# Recognition of Gar1 by a helical minibinder

Gar1 is a component of the H/ACA RNA-protein complex, which converts uridine to pseudouridine in RNA. The target here was Gar1 from an unclassified Methanoregula, and the site was a surface of strands and loops bearing hydrophobic, polar and charged side chains.

Target sequence: MNMVGRAISTFGKRTLIIRCDAAQLPGLYTDVLDRTMKPVGKIVDIFGNVKAPLATVICRDRCTIRPDEKLFSKGQAGAGRERRVYRKRA

Starting binder, 67 residues: MSKEEFIRKLLESILRELEKMGNSAESAIKFVKLLLKELKKDPEDILKNVPSMFEIIAMLIKDALNQ

Co-folded model of the target and the binder:
Amino acid sequence: MNMVGRAISTFGKRTLIIRCDAAQLPGLYTDVLDRTMKPVGKIVDIFGNVKAPLATVICRDRCTIRPDEKLFSKGQAGAGRERRVYRKRA
Amino acid sequence: MSKEEFIRKLLESILRELEKMGNSAESAIKFVKLLLKELKKDPEDILKNVPSMFEIIAMLIKDALNQ
Repeated sequence: MNMVGRAISTFGKRTLIIRCDAAQLPGLYTDVLDRTMKPVGKIVDIFGNVKAPLATVICRDRCTIRPDEKLFSKGQAGAGRERRVYRKRA
Repeated sequence: MSKEEFIRKLLESILRELEKMGNSAESAIKFVKLLLKELKKDPEDILKNVPSMFEIIAMLIKDALNQ
């Protein structure tokens, strides 16, 4: 798992703002995990200074992430492969 | 004046000033608009994090002014 950033704060029930590393920016719709490999949500926006970027994460459920918690993306098998076998639209 | 109403008016005032700054403030404008949207949707939850709200706003303004 790769570190994607650190939580700054939540705003509302499901909006989490994180600080990212400019050298390793996550892509849009990157799945975000906590340090116990639990799904947190998806990145929907990247903004701020190019040297100190921020990302908006929309959490799957009410967000309980605390400030300064490390957040991760899947980059290796460990939490099981996420497969894009189908885009479920039905 | 309620806390929600006070914060909303303050954010709206900040937004108006940011829009005068143009492109250098795009990220700050985007974030304040997000806050206003969330404040309308979930006022109790967003008001729990007012200090962090303004810490991020200040960071984005500082970045915009240093361009």

The binder met this surface with helices 2 and 3 and the loop between them. Each design was made from, and compared with, the best so far, called the parent. All structures and outcomes were computational predictions, untested by experiment.

## Design 1: Ser52Val

With Ser52Val, computed binding went up sharply. The serine, in helix 3, had only grazed target Ile8, Ser9 and Phe11, whereas valine settled against the latter two, probably giving the aromatic ring better hydrophobic cover. Among other adjustments, binder Glu38 also reached that ring. This design became the parent.

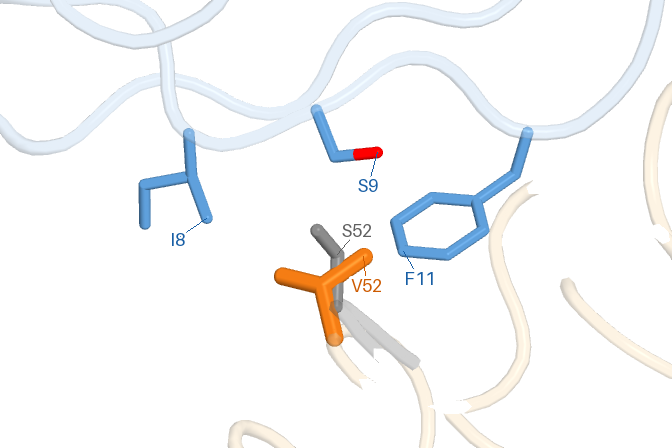
Ser52Val beside target Ile8, Ser9 and Phe11, with the old side chain gray, the new one orange and target residues blue. These views use one predicted model apiece and draw its polar contacts as dashes; some don't hold up in repeat predictions, and the text doesn't count them.

## Design 2: Ile56Ala

Ile56Ala was predicted to bind far worse. The isoleucine, one turn along helix 3, had rested on target Ile8 and Phe11. With alanine the binder could not be placed reliably, suggesting that this patch needed nonpolar bulk.

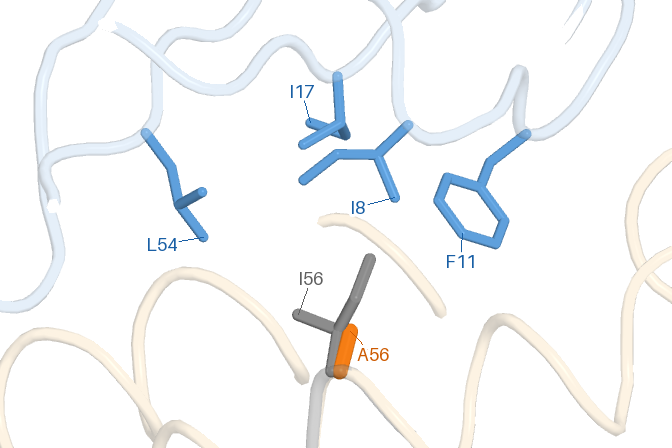
Ile56Ala overlaid on the parent's pose, with target Ile8, Phe11, Ile17 and Leu54.

## Design 3: Leu60Met

Leu60Met was markedly inferior by the score. Methionine in helix 3 lay against target Phe47, which leucine had merely brushed. Helix 2, however, lost its hydrogen bond to target Gly48, its salt bridge to target Asp45 and some of its own packing on Phe47, apparently outweighing the gain.

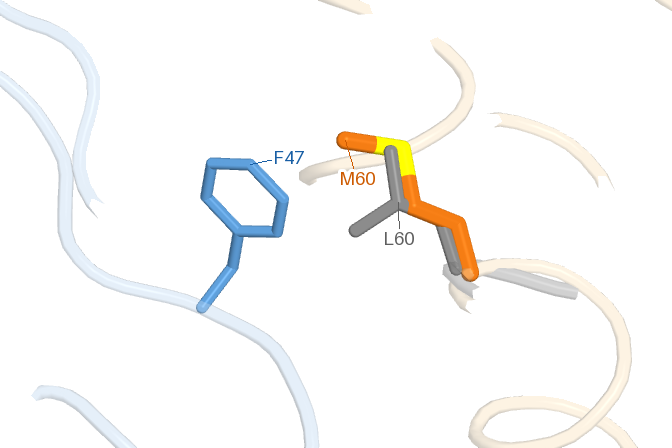
Leu60Met beside target Phe47, with the parent overlaid on the new pose.

## Design 4: Leu34Gly, Asn49Gln and Leu60Ile

Together, Leu34Gly, Asn49Gln and Leu60Ile sent computed binding steeply down, leaving the pose uncertain. Binder Leu34 had covered target Thr15, and binder Asn49 had hydrogen-bonded to target Thr10. Glycine removes packing and can loosen a helix, but no single substitution could be blamed.

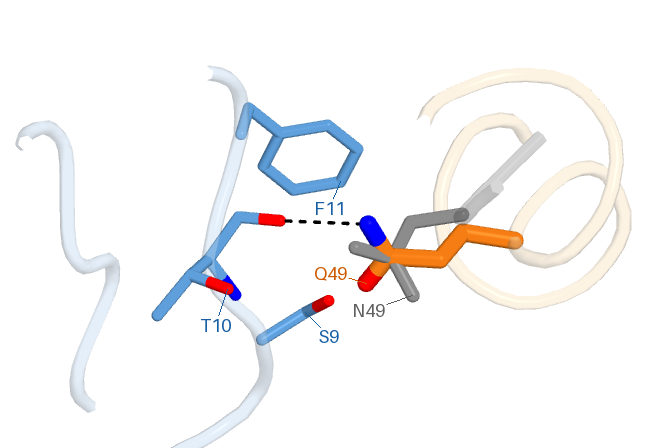
Asn49Gln with target Ser9, Thr10 and Phe11.

## Design 5: Glu38Asp

Glu38Asp was predicted to bind much worse. From helix 2, glutamate had touched target Phe11 and hydrogen-bonded to target Thr15. Aspartate, one methylene shorter, gave no dependable pose, so keeping the charge was evidently not enough.

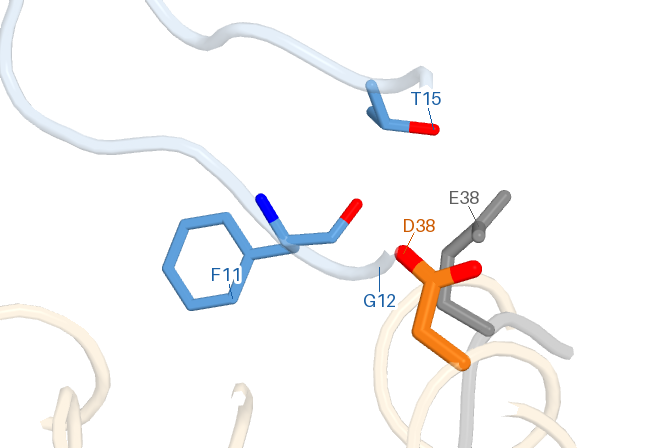
Glu38Asp with target Phe11, Gly12 and Thr15.

## Design 6: Met59Glu

Met59Glu was superior by the score and was carried forward. Helix 3 exchanged a hydrophobic contact with target Leu54 for a salt bridge with target Arg19. Pairing with the arginine's positive charge was probably worth more than the lost packing.

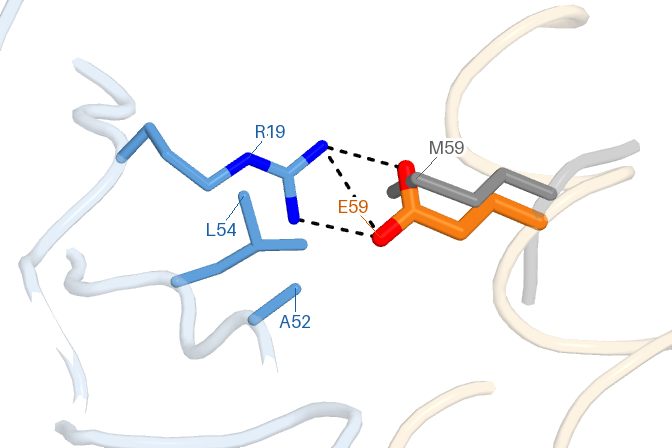
Met59Glu with target Arg19, Ala52 and Leu54.

## Design 7: Asp42Glu

Asp42Glu left computed binding about level, and the parent was kept. In the binder's loop, aspartate had formed a salt bridge with target Lys13. Glutamate instead hydrogen-bonded to that residue's backbone and touched target Gly12, seemingly an even trade.

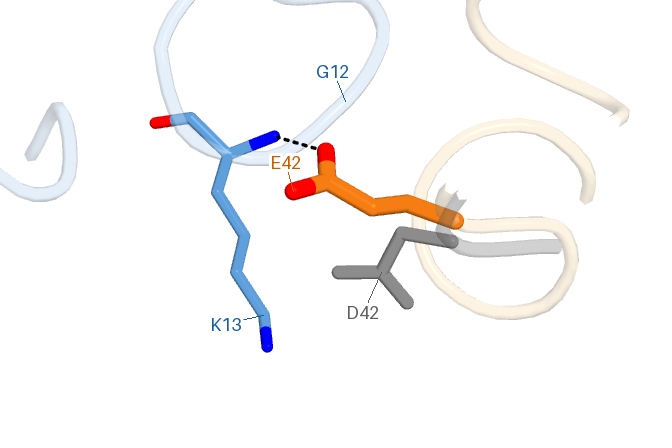
Asp42Glu with target Gly12 and Lys13.

## Design 8: Leu34Ala, Asp45Ser and Asp63Glu

The combination of Leu34Ala, Asp45Ser and Asp63Glu was far inferior by the score. The original residues had, respectively, covered target Thr15, paired with target Arg62 and hydrogen-bonded to target Asn49. No reliable pose emerged to show which change mattered most.

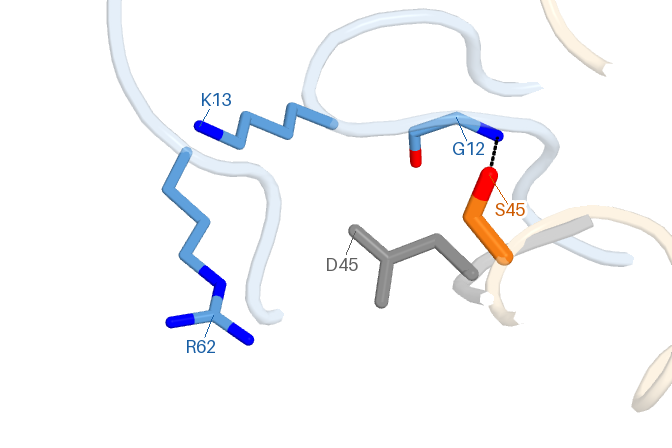
Binder Asp45Ser with target Gly12, Lys13 and Arg62.

## Design 9: Leu35Tyr

Computed binding went down with Leu35Tyr in helix 2. Tyrosine met target Phe11 as leucine had, but packing elsewhere against target Gly12, Lys13 and Ile17 was lost. The larger ring may have displaced its neighbors.

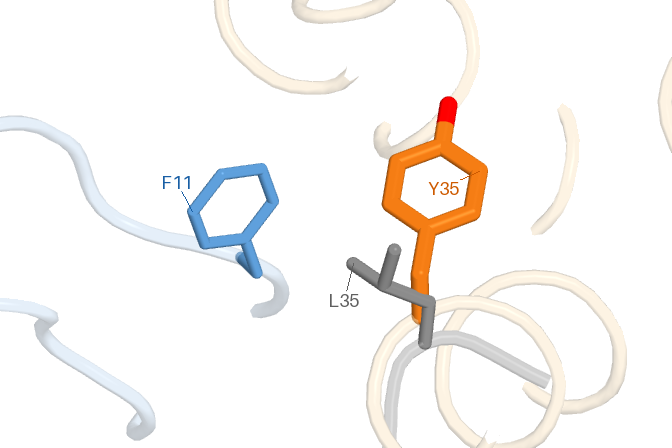
Leu35Tyr beside target Phe11.

## Design 10: Lys30Arg, Ile46Val and Asp63His

With Lys30Arg, Ile46Val and Asp63His, the design was predicted to bind better and became the parent. Arginine kept the salt bridge from helix 2 to target Asp45 and added a hydrogen bond to the backbone of target Ile46. In helix 3, valine stayed against target Phe11, while histidine touched target Asn49 without aspartate's hydrogen bond. The backbones of binder Asp45 and target Gly12 also became hydrogen-bonded. Arginine's ability to engage several acceptors offered a plausible explanation, although no design isolated it.

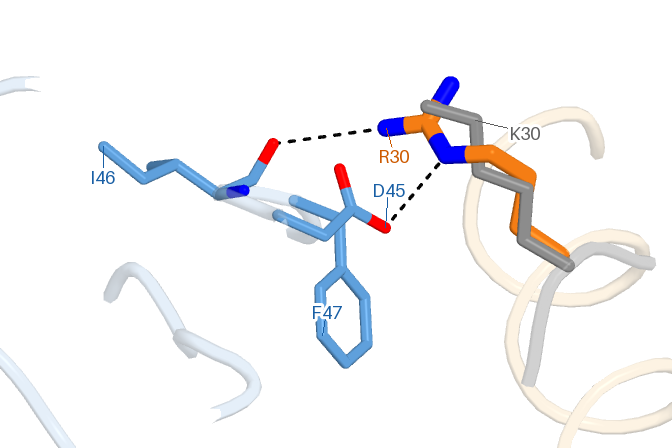
Lys30Arg with target Asp45, Ile46 and Phe47.

## Design 11: Lys48His

Lys48His made little difference to computed binding and was not retained. It removed a positive charge in helix 3 near target Arg62 and introduced hydrogen bonding to target Thr10. Binder Asp42 and Asn49 lost hydrogen bonds to the target backbone, perhaps cancelling the benefit.

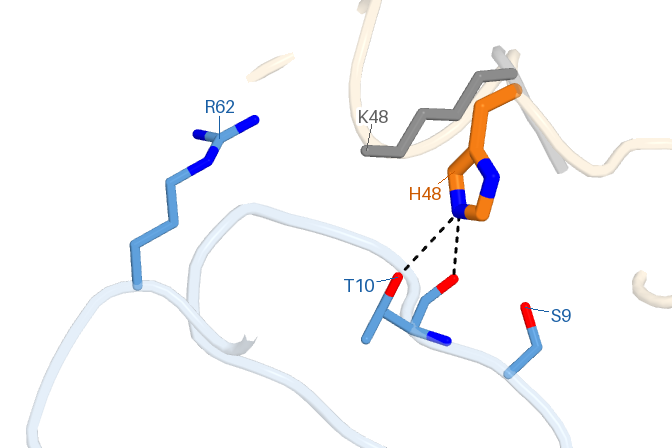
Lys48His with target Ser9, Thr10 and Arg62.

## Design 12: Leu34Thr, Leu35Gln and Asp42Asn

Computed binding fell heavily with Leu34Thr, Leu35Gln and Asp42Asn, and the binder's placement became doubtful. The leucines against target Thr15 and Phe11 gave way to polar residues, and the loop lost the charge that had paired with target Lys13. Any of these could have contributed.

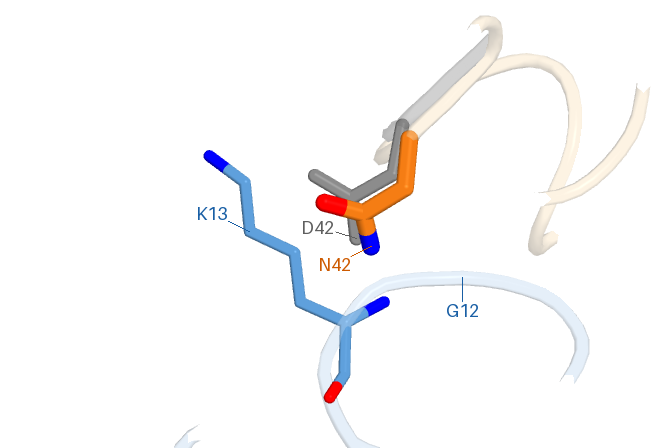
Asp42Asn overlaid on the parent's pose, with target Gly12 and Lys13.

## Design 13: Ser27Ala, Arg30Ala and Val46Ala

The design carrying Ser27Ala, Arg30Ala and Val46Ala was predicted to bind far worse. Helix 2 gave up its polar links to target Asp45, Ile46 and Gly48, and binder position 46 no longer reached target Phe11. New contacts with target Tyr86 and Arg87 apparently could not compensate.

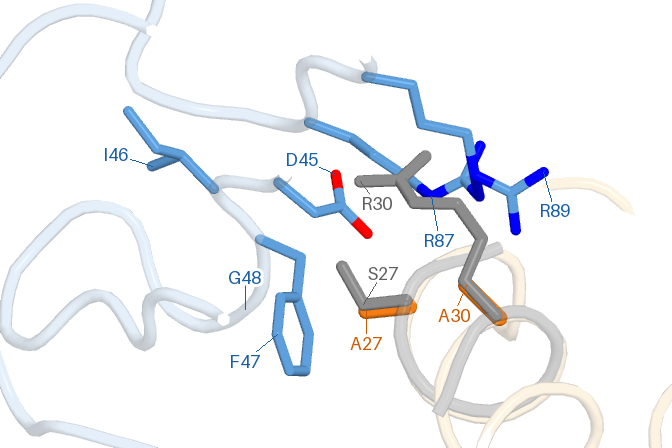
Ser27Ala and Arg30Ala with target Asp45, Ile46, Phe47, Gly48, Arg87 and Arg89.

## Design 14: Ser27Asn, Arg30Leu and His63Ser

Ser27Asn, Arg30Leu and His63Ser proved greatly inferior by the score, with no trustworthy pose. Leucine could not reproduce arginine's polar bonds, asparagine may have fitted poorly beside target Gly48, and serine offered less surface to target Asn49. Their effects could not be separated.

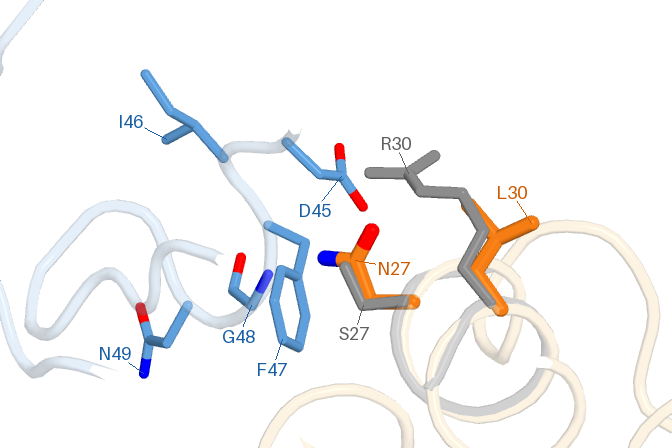
Ser27Asn and Arg30Leu overlaid on the parent's pose, with target Asp45 through Asn49.

## Design 15: Leu35Phe, Asn49Val and Leu60Pro

Leu35Phe, Asn49Val and Leu60Pro brought a large drop in computed binding. Phenylalanine only skimmed target Phe11, valine forfeited hydrogen bonds to target Ser9 and Thr10, and proline, which tends to break helices, left target Phe47. The binder shifted, gaining some contacts but losing the hydrogen bonds from helix 2 to the target backbone.

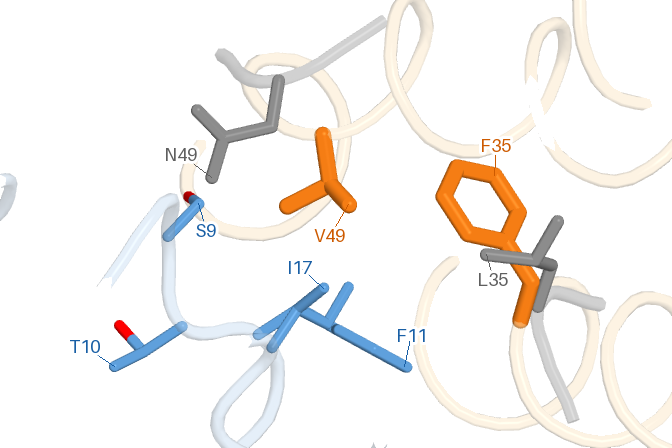
Asn49Val and Leu35Phe with target Ser9, Thr10, Phe11 and Ile17, the parent overlaid on the new pose.

## Design 16: Glu38Ser

Glu38Ser was predicted to bind about as well as the parent, which was kept. Serine replaced glutamate's contacts with a hydrogen bond to the backbone of target Phe11. Binder Leu34 reached target Thr56, while the salt bridge to target Lys13 was lost. Shortness alone therefore seemed unlikely to explain the earlier aspartate result.

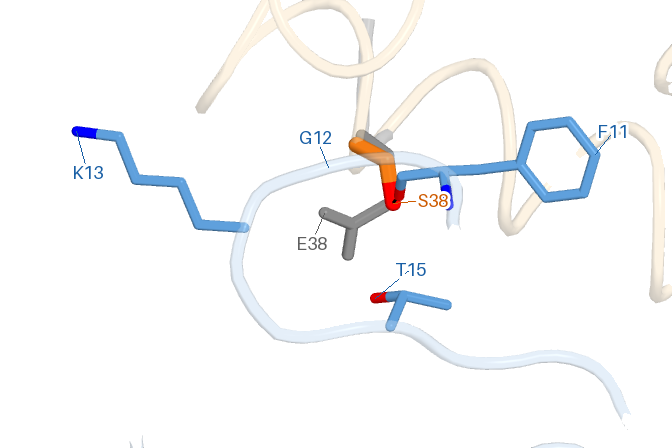
Glu38Ser with target Phe11, Gly12, Lys13 and Thr15.

## Design 17: Ser27Thr

Ser27Thr was inferior by the score. Threonine remained against target Phe47 but lost serine's hydrogen bond to the backbone of target Gly48, and binder Arg30 lost its bond to target Ile46. The added methyl group may have hindered the close approach of helix 2.

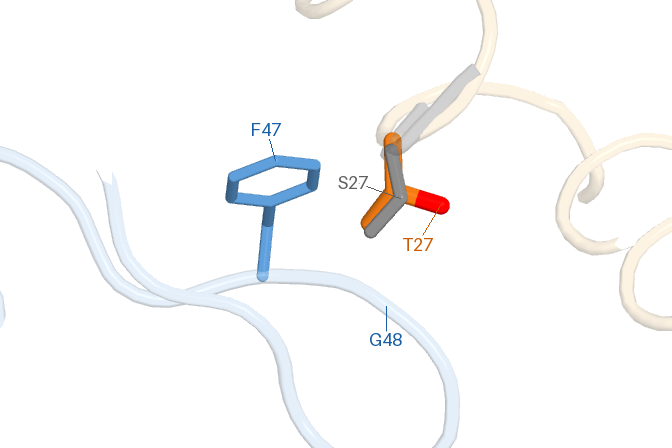
Ser27Thr with target Phe47 and Gly48.

## Design 18: Ser2Thr, Asp45Glu and His63Asp

Computed binding held roughly steady with Ser2Thr, Asp45Glu and His63Asp, and none was adopted. Binder position 2 made no lasting contact either way. Glutamate preserved the salt bridge to target Arg62, though not the backbone bond to target Gly12, and aspartate restored the hydrogen bond to target Asn49.

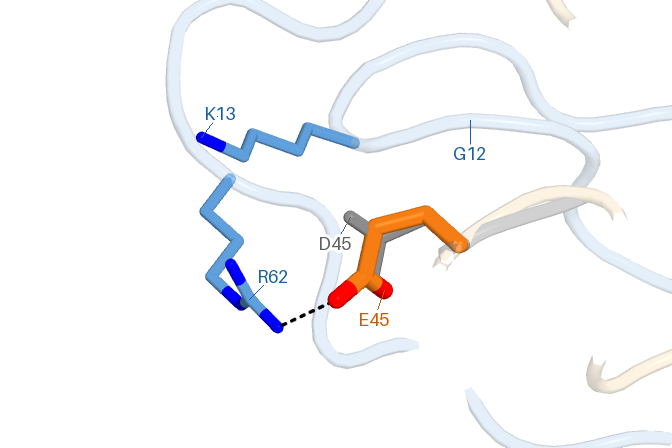
Binder Asp45Glu with target Gly12, Lys13 and Arg62.

## The resulting binder and the preferences of Gar1

Design 10 was the best overall and was predicted to bind far better than the starting binder. It carried Lys30Arg, Ile46Val, Ser52Val, Met59Glu and Asp63His.

Final sequence: MSKEEFIRKLLESILRELEKMGNSAESAIRFVKLLLKELKKDPEDVLKNVPVMFEIIAELIKHALNQ

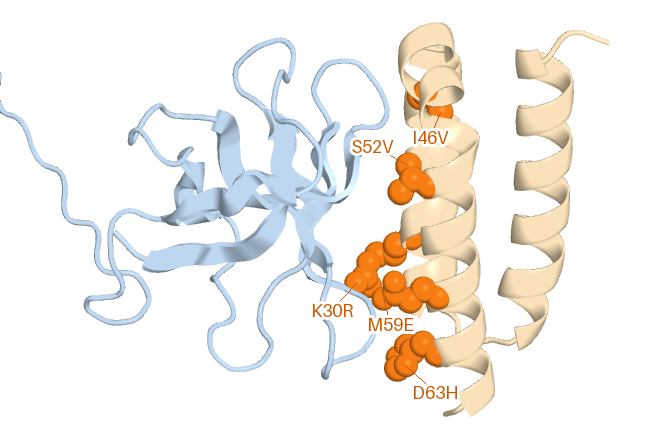
The final complex, with the target pale blue, the binder pale orange and side chains that differ from the start as orange spheres.

The predictions favored a hydrophobic enclosure for target Phe11, built from binder Phe31, Leu35, Val46, Val52, Met53 and Ile56, with Leu34 alongside. The evidence was clearest for valine at 52 and isoleucine at 56. Around this core they favored a small hydrogen-bonding serine at binder position 27, arginine at 30 facing target Asp45, asparagine at 49 facing target Thr10, and acids at 42, 45 and 59 facing target Lys13, Arg62 and Arg19. Support for positions 30, 34, 45, 46 and 49 came only from combined substitutions, and 31 and 53 were never varied.

Binder positions 48 and 63 allowed some latitude, and 38 accepted glutamate or serine but not aspartate. The predictions argued against trimming the hydrophobic core, placing aromatic rings at 35 or replacing leucine at 60. They also disfavored changes, even conservative ones, that broke the hydrogen bonds between helix 2 and the backbone on either side of target Phe47.